Client: The target is an NlpC/P60 domain-containing protein from the Patescibacteria group.

Target sequence: MARIKLINQLKLEIEKYLGLPYFTNKPPIKTENNALVGKGDSKEIALTTIELANKLNINLLDLSPIEIYRFQKKHGIGIDCSGLIYHLSNFYYYLKTGKDIKSKLIGTEGKRGPRRLSANLLTGHPNAKEIKNLQDIQTSDLIRMDQGKHVIFIVEKLNNTIYYVHSSEKTKQKGVHYGQIKITNPDKSLKYQQWSDKTIENKKYPSLFNPKLGDGIFRLNCLS

Starting minibinder: MKKVRKKAKELIPELKAKYNQLKKMFPDPNDPGDAAELQLTYIKFAARKIDKALKELKKEDPDLDLEKARKILKKTHKKFRKKL

Backbone model:
């Protein structure tokens, strides 16, 4: 499949997640529904949302974008950073190989699937290797942020701009959204580039990118 | 309100095109998951387009009654939705 067609399919898949709330659950987990613990795929999330709206006699067509977001958030429907990365990485891996990524990742074994998968596991040994040069960035590469507490999915790099997507609670724009990084200092880390996101306090988002503490760009070994 | 109704009519072709795109992405009408994904993705898209249309209309006419304008846009959309 041509690279342009693969990226276009990936963008269509990402659209299924855009605007979802950030949501994660802490142990003990009391539900079998992945969409209620921040780890559901788009189908699970959509089904849970529609079924609950119907149960509560709420017509989602009457709601604004922020009201839909609040409805989902109120009821624990959303996706956390590693949940989004897992499902997008799985989609892209399946497009390339015809295979499911689950058996290729530490932290997805057993009956719980991606429930215990973390940003730290996704951007660490043995799941991933570091990409040290910005010129080597590829679609599906990951940005480790906030000392491994957050992870971002790279959609593509065009010229001097990296286009990314993540589910975030520490940015001014919350939940699943696109962002971009303009490379203005090509000999320096991502910390010194121009990011479109701001923190919730309206500060520059690269303030949460700490290369000396292990943050960086990582590639899942199965996608190498 | 004439401009609001014109804007509502202009939205319908875009919403129809999106619905047809989503039918190709979620092709099995008997799969509850595909049906739910189609419905939610469409609803979110339509909500964003209505919200954007209201912002544009308010920018052009700062005295616009947003509540009334939103009702007109929603009514036109619901009418189109019933034809699907």
């Amino acid at each position: 499949m041509a690279r342009i067609k693969l990226i276009n399919q990936l963008k269509l898949e990402i659209e299924k997640y855009l605007g979802l709330p950030y949501f994660t659950n802490k142990p003990p987990i009391k539900t079998e529904n992945n969409a209620l613990v921040g780890k559901g795929d788009s189908k699970e999330i959509a089904l849970t949302t529609i079924e609950l709206a119907n149960k509560l006699n709420i017509n989602l067509l009457d709601l604004s974008p922020i009201e839909i977001y609040r409805f989902q958030k109120k009821h624990g429907i959303g996706i956390d950073c590693s949940g989004l990365i897992y499902h997008l990485s799985n989609f892209y891996y399946y497009l390339k190989t015809g295979k499911d990524i689950k058996s290729k990742l530490i932290g997805t074994e057993g009956k719980r699937g991606p429930r215990r998968l973390s940003a730290n596991l996704l951007t660490g040994h043995p799941n991933a290797k570091e990409i040290k040069n910005l010129q080597d960035i590829q679609t599906s590469d990951l940005i480790r942020m906030d000392q491994g507490k957050h992870v971002i999915f790279i959609v593509e790099k065009l010229n001097n701009t990296i286009y990314y997507v993540h589910s975030s609670e520490k940015t001014k724009q919350k939940g699943v959204h696109y962002g971009q990084i303009k490379i203005t200092n090509p000999d320096k880390s991502l910390k010194y580039q121009q990011w479109s996101d701001k923190t919730i306090e309206n500060k520059k988002y690269p303030s949460l990118f700490n290369p000396k503490l292990g943050d960086g760009i990582f590639r899942l070994n199965c996608l190498s | 309100m004439k401009k609001v109704r014109k804007k509502a009519k202009e939205l319908i072709p875009e919403l129809k095109a999106k619905y047809n795109q989503l039918k190709k992405m979620f092709p099995d009408p008997n799969d509850p998951g595909d049906a739910a994904e189609l419905q939610l993705t469409y609803i979110k898209f339509a909500a964003r387009k209505i919200d954007k249309a209201l912002k544009e209309l308010k920018k052009e006419d700062p005295d616009l009654d947003l509540e009334k304008a939103r009702k007109i846009l929603k009514k036109t959309h619901k009418k189109f939705r019933k034809k699907l």

Consultant: All structures and binding effects discussed here are computed, not measured.

Client: The binder's Leu40, in helix 2, rests against the target's Ala46 and Thr49. Up, down, or flat: predicted binding after L40F?

Consultant: Up, so this variant becomes the reference. Phe40 keeps those contacts and adds the target's Leu20, Ile50, Leu60, Ile68 and Gln72, probably filling a largely hydrophobic pocket better. The binder's Arg70 also gains bonds to the target's Asp62 and Glu67.

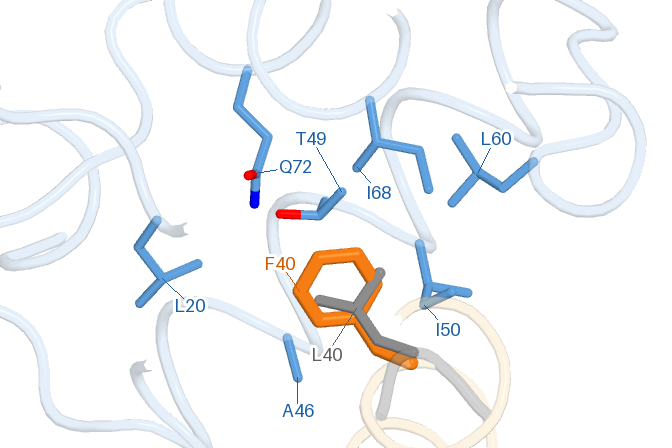
L40F beside target Leu20, Ala46, Thr49, Ile50, Leu60, Ile68 and Gln72, with the old side chain gray, the new one orange and target residues blue. In every panel, a dashed line is a polar contact in that particular model; the text counts only contacts that most of the models share.

Client: Consider K68E, in helix 3, where the binder's Lys68 has no lasting target contact. Does it raise, lower, or preserve predicted binding?

Consultant: Preserves it, and the reference stays. Glu68 makes no lasting contact either, which likely explains why reversing the charge matters so little.

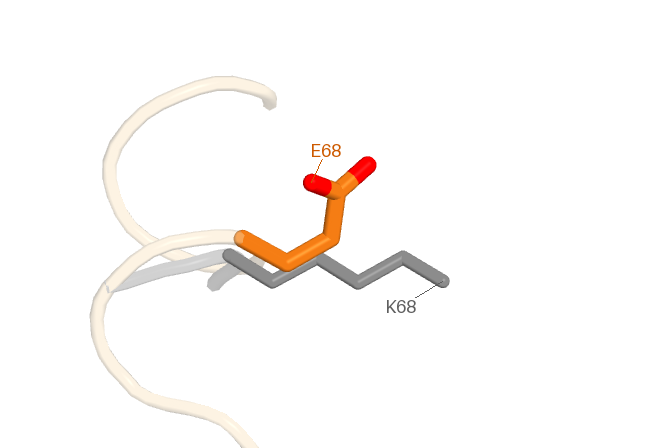
K68E, with no target residue near enough to draw.

Client: Would ordering F26I+I43L+K44R+F45W give me a better binder? Loop residue Phe26 touches target Lys16, Ile43 meets target Leu60 and Leu61, Lys44 hydrogen-bonds to the backbone of target Lys16 and Leu18, and Phe45 grazes target Glu15.

Consultant: No, a far worse one is predicted. Arg44 keeps the backbone bonds, but Ile26 and Leu43 lose their contacts, and Arg70 loses its bonds. Lost packing may be responsible, though no swap is isolated.

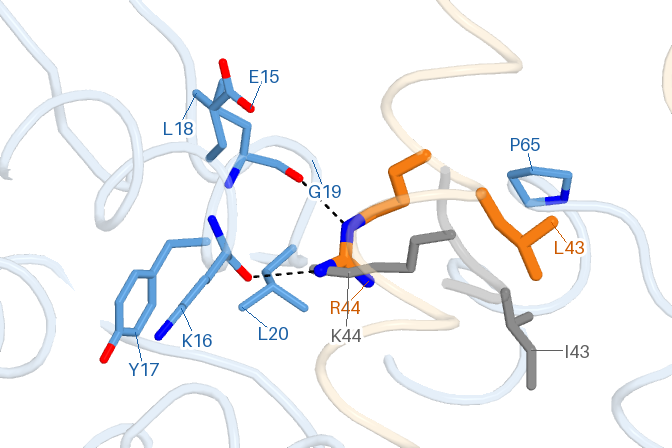
K44R and I43L near target Glu15 through Leu20, and Pro65.

Client: K44E alone replaces the lysine bonded to that target backbone. Is predicted binding up, down, or flat?

Consultant: Down. Glu44 touches target Ile68, but the backbone bonds vanish, as do Arg70's bonds. Backbone carbonyls need a hydrogen-bond donor, which lysine and arginine offer and glutamate does not.

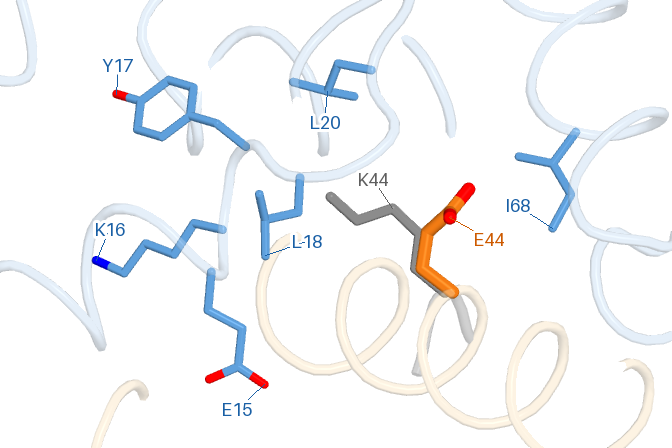
K44E near target Glu15, Lys16, Tyr17, Leu18, Leu20 and Ile68.

Client: Consider E37R+I43F+R48M+R70E. Glu37 pairs with target Lys16 and contacts Ser42 and Lys43. Ile43 meets the target's leucines, Arg48 skims its Glu15, Leu18 and Pro65, and Arg70 engages its Asp62, Ser64 and Glu67. What happens to predicted binding?

Consultant: It falls steeply, with no reliable placement of the binder. Arginine near the target's lysines and glutamate near its acids could both be repelled, but the swaps cannot be separated.

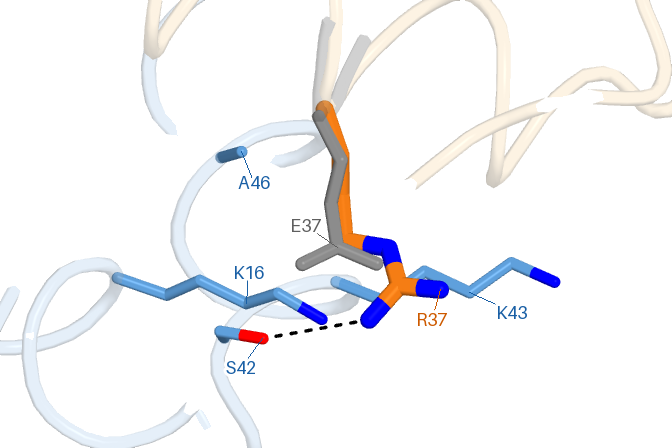
E37R near target Lys16, Ser42, Lys43 and Ala46.

Client: Would R70L alone give me a better binder? Arg70 hydrogen-bonds to the backbone of target Asp62, touches Ser64 and forms a salt bridge with Glu67.

Consultant: No, a much worse one in the prediction. The binder shifts, Leu70 merely brushes target Glu51, and helix 2 loses contacts with target Ala46 and Ile50. Leucine offers neither charge nor a side-chain donor, so an anchor seems to be lost.

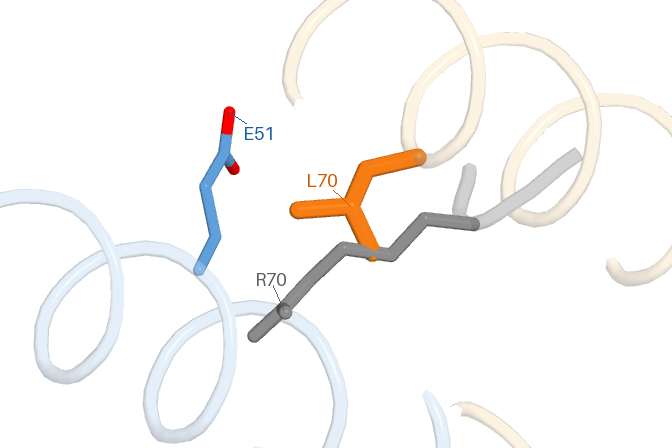
R70L near target Glu51, with the old binder laid onto the new pose.

Client: The binder's Asp51, in helix 2, lies against target Pro65. Up, down, or flat: predicted binding after D51I?

Consultant: Far down, and no dependable pose emerges. A branched hydrophobic residue may fit poorly here, but that lone proline contact doesn't explain so large a loss.

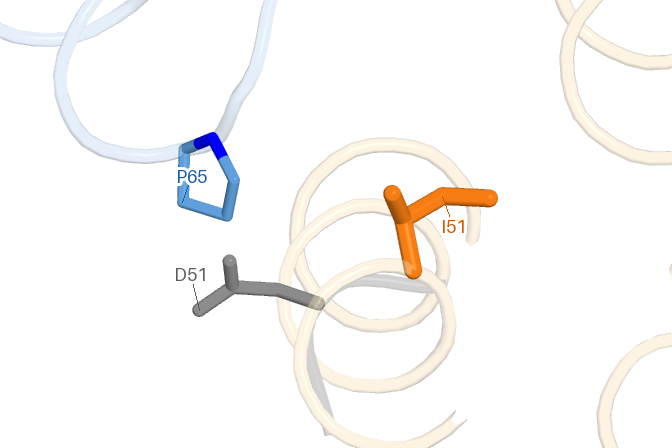
D51I near target Pro65, with the variant laid onto the earlier pose.

Client: Consider M25E+E37G+Q39E+K74I. Met25, in helix 1, grazes target Leu12 and Lys16, and Glu37 contacts target Lys16, Ser42 and Lys43. Gln39 touches target Ile50, and Lys74 bonds to the backbone of target Asp62. Does it raise, lower, or preserve predicted binding?

Consultant: Raises it, making this the reference. Glu25 settles against Leu12 and pairs with Lys16, despite the like charge of target Glu13 nearby. Gly37 gives up the glutamate's contacts, while Glu39 and Ile74 still touch Ile50 and Asp62. The binder's Phe26, Pro32 and Lys78 gain packing against target Lys43, Leu47 and Leu61, respectively. A closer fit may explain the gain, but no single swap earns the credit.

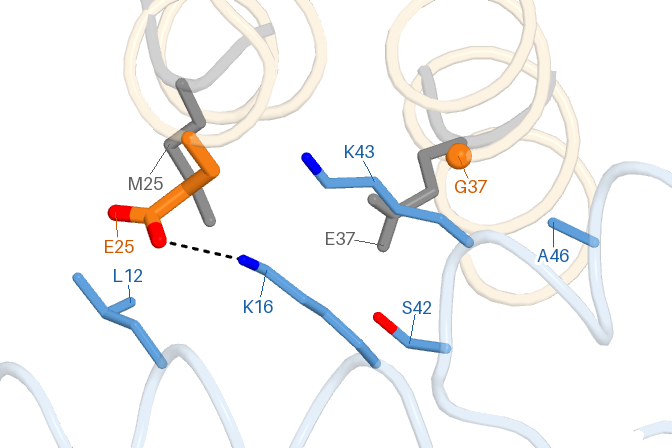
E37G and M25E near target Leu12, Lys16, Ser42, Lys43 and Ala46.

Client: Would ordering F26Y+A36L+A47P+D51H improve on that? Phe26 touches target Lys16 and Lys43, Ala36 sits against target Ala46 and Leu47, and Ala47 and Asp51 meet target Pro65.

Consultant: No, it is predicted to be far worse, with no trustworthy pose. Proline could disrupt helix 2, and the larger residues at 36 and 51 could crowd the interface.

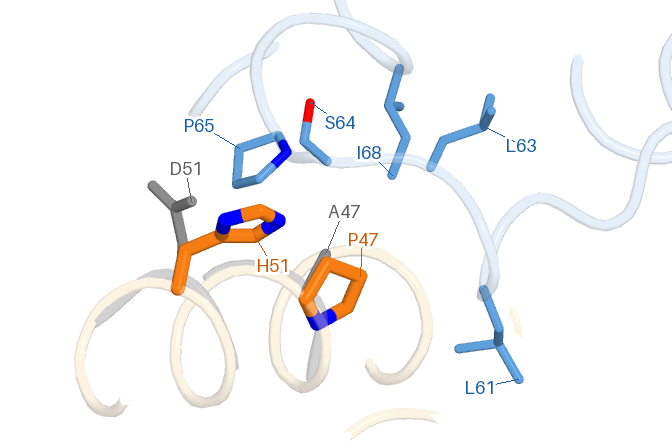
A47P and D51H near target Leu61, Leu63, Ser64, Pro65 and Ile68.

Client: Up, down, or flat: predicted binding after Q21E+G33K+E39D+R70K? Gln21 skims target Leu12 and Glu15, Gly33 skims target Lys43, Glu39 touches target Ile50, and Arg70 holds target Asp62, Ser64 and Glu67.

Consultant: Flat, so the reference stands. Lys70 retains only the Glu67 salt bridge, and Asp39 still touches Ile50. Lys33 pairs with target Glu44, while Glu21 sits near the like-charged Glu15. Gains and losses may cancel, and positive charge at 70 may be enough.

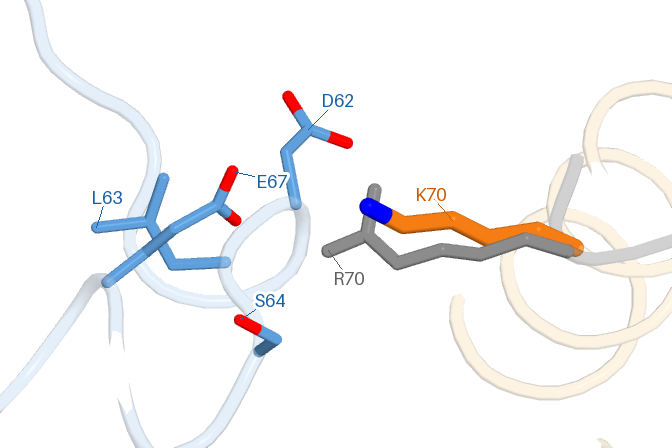
R70K near target Asp62, Leu63, Ser64 and Glu67.

Client: Consider P32A+A36L+E39G+A47K, all in helix 2. The old residues touch the target's Leu47, its Ala46 and Leu47, its Ile50 and its Pro65, respectively. Is predicted binding raised, lowered, or preserved?

Consultant: Lowered sharply, and the binder cannot be placed with confidence. Replacing close-fitting alanines may push the helix away, though glycine could also destabilize it.

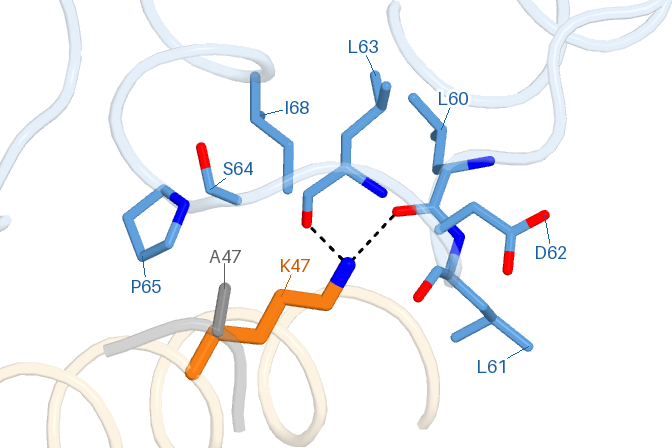
A47K near target Leu60 through Pro65, and Ile68.

Client: Would E25V+F26L+F45Y+R70A give me a better binder? Glu25 and Phe26 both contact target Lys16, Phe45 grazes target Glu15, and Arg70 pairs with target Glu67.

Consultant: No, the prediction is far worse, without a convincing pose. Neither valine nor alanine can keep those salt bridges. Given R70L, position 70 is a likely contributor.

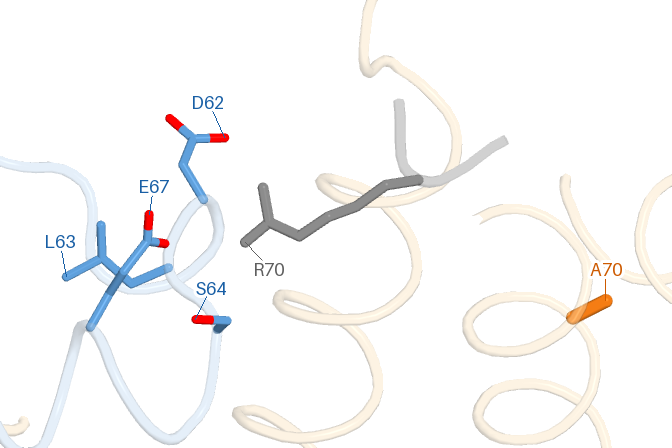
R70A near target Asp62, Leu63, Ser64 and Glu67, with the variant laid onto the earlier pose.

Client: Phe26 lies against target Lys16 and Lys43. Up, down, or flat: predicted binding after F26Y alone?

Consultant: Flat, and Phe26 stays. Tyr26 keeps both contacts, presumably because either ring can rest on the lysines' hydrocarbon stems. That points to the other swaps in the earlier variant containing F26Y.

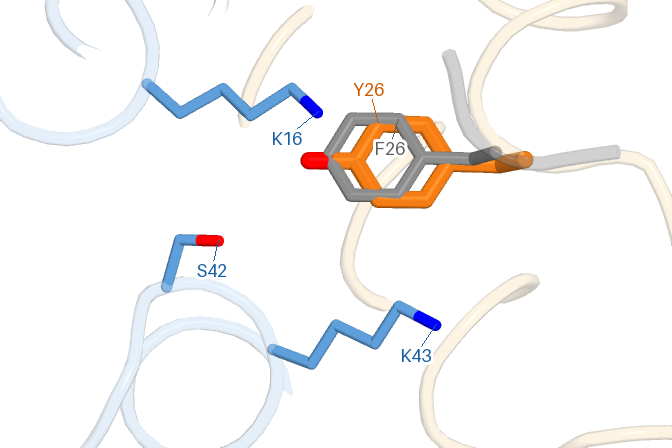
F26Y near target Lys16, Ser42 and Lys43.

Client: Consider F40M, replacing the ring in the target's pocket around Ala46. Does it raise, lower, or preserve predicted binding?

Consultant: Preserves it, leaving the reference unchanged. Met40 loses target Leu20, Ile68 and Gln72 but keeps Ala46, Thr49, Ile50 and Leu60. Reaching Ile50 and Leu60, which the starting leucine misses, may matter more than being aromatic.

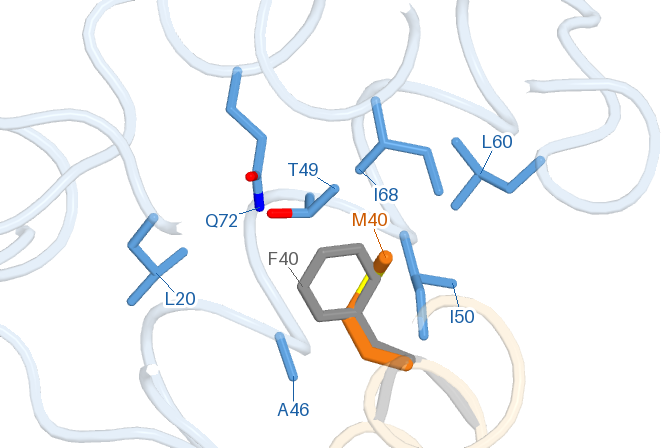
F40M near target Leu20, Ala46, Thr49, Ile50, Leu60, Ile68 and Gln72.

Client: Would ordering E25H+D34E+F40Y+R70P give me a better binder? Glu25, Asp34 and Arg70 pair with target Lys16, Lys43 and Glu67, respectively, and Phe40 fills the pocket.

Consultant: No, a far worse one is expected, and its placement is uncertain. Proline removes the charge at 70 and may distort helix 3. Burying tyrosine's hydroxyl could also cost something, but neither effect is isolated.

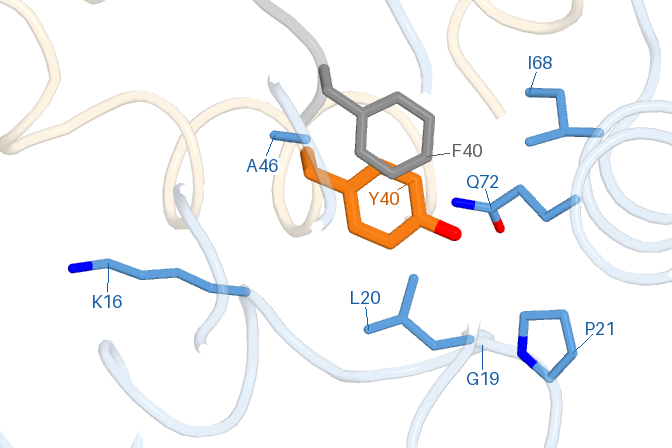
F40Y near target Lys16, Gly19, Leu20, Pro21, Ala46, Ile68 and Gln72, with the variant laid onto the earlier pose.

Client: Asp34 forms a salt bridge with target Lys43. Up, down, or flat: predicted binding after D34S?

Consultant: Flat, so Asp34 remains. Ser34 hardly reaches Lys43, but the binder's Asp31 takes over the salt bridge, which probably compensates.

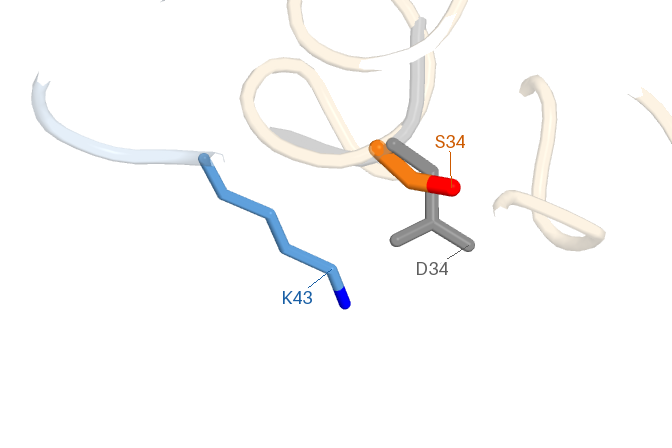
D34S near target Lys43.

Client: Consider E25D+F26A+P32S+E39L. Glu25 contacts target Leu12 and Lys16, Phe26 target Lys16 and Lys43, Pro32 target Leu47, and Glu39 target Ile50. Which way does predicted binding go?

Consultant: It drops. Asp25 loses the salt bridge, Ala26 loses its contacts, and Ser32 only brushes Leu47. Leu39 still touches Ile50, though Phe40 no longer does. Together, the smaller side chains seem to cover too little of the target.

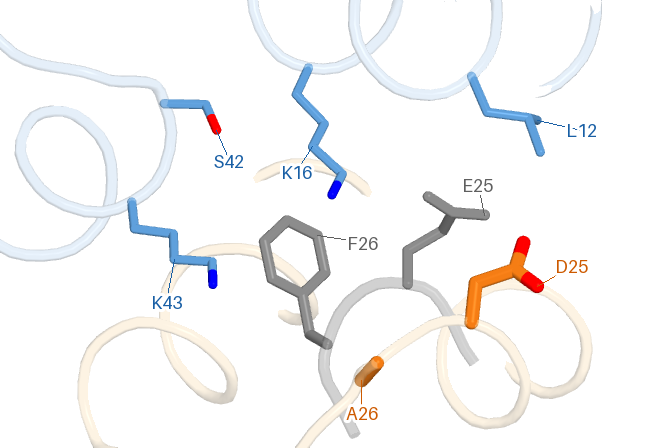
E25D and F26A near target Leu12, Lys16, Ser42 and Lys43.

Client: Would E25D+P32Q+E39D+A47R give me a better binder? Glu25 pairs with target Lys16, while Pro32, Glu39 and Ala47 touch target Leu47, Ile50 and Pro65, respectively.

Consultant: No, a far worse one is predicted. Arg47 adds hydrogen bonds to the backbone of target Leu61 and Leu63. However, Asp25 lacks the salt bridge, Gln32 and Asp39 lose their packing, and Arg70 and Ile74 slip off target Ser64 and Asp62. The bulky arginine may wedge helix 3 away, though the other swaps could share the blame.

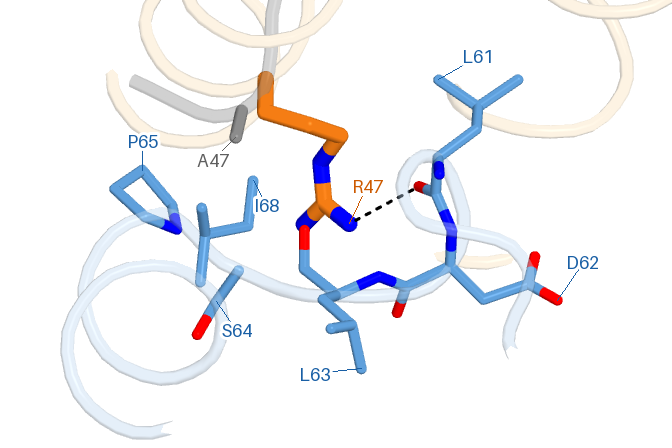
A47R near target Leu61 through Pro65, and Ile68.

Client: Which design is best overall?

Consultant: The reference carrying L40F and M25E+E37G+Q39E+K74I. It is predicted to bind far better than the start, with a confidently modelled interface.

Final sequence: MKKVRKKAKELIPELKAKYNQLKKEFPDPNDPGDAAGLEFTYIKFAARKIDKALKELKKEDPDLDLEKARKILIKTHKKFRKKL

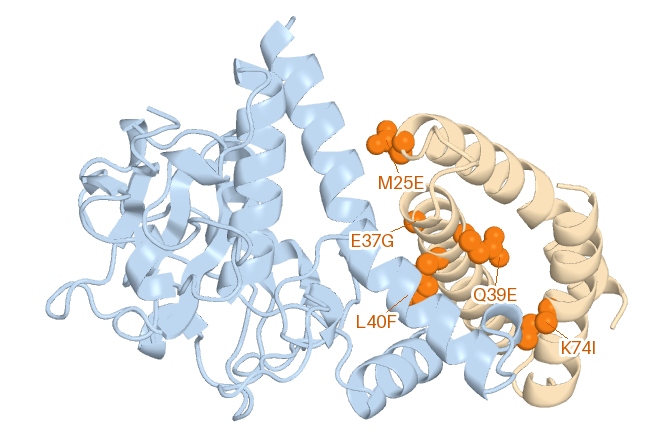
The final complex, with the target pale blue, the binder pale orange and side chains that differ from the start as orange spheres.

Client: What does this target want from a binder?

Consultant: The predictions favor phenylalanine or methionine at binder position 40, reaching target Ile50 and Leu60, with Ile43 packing alongside. They favor a donor such as Lys44 for the backbone of target Lys16 and Leu18, a positive residue at 70 facing target Glu67, and Asp51 kept beside target Pro65.

Evidence from combined swaps also supports an aromatic ring at 26, glutamate at 25 for target Lys16, and small residues at 36 and 47. Position 68 tolerates charge reversal, and 34 tolerates serine with Asp31 nearby.

The predictions argue against an acid at 44, losing the positive charge at 70, isoleucine at 51 and, less certainly, bulk at 36 or 47 and new prolines within the helices.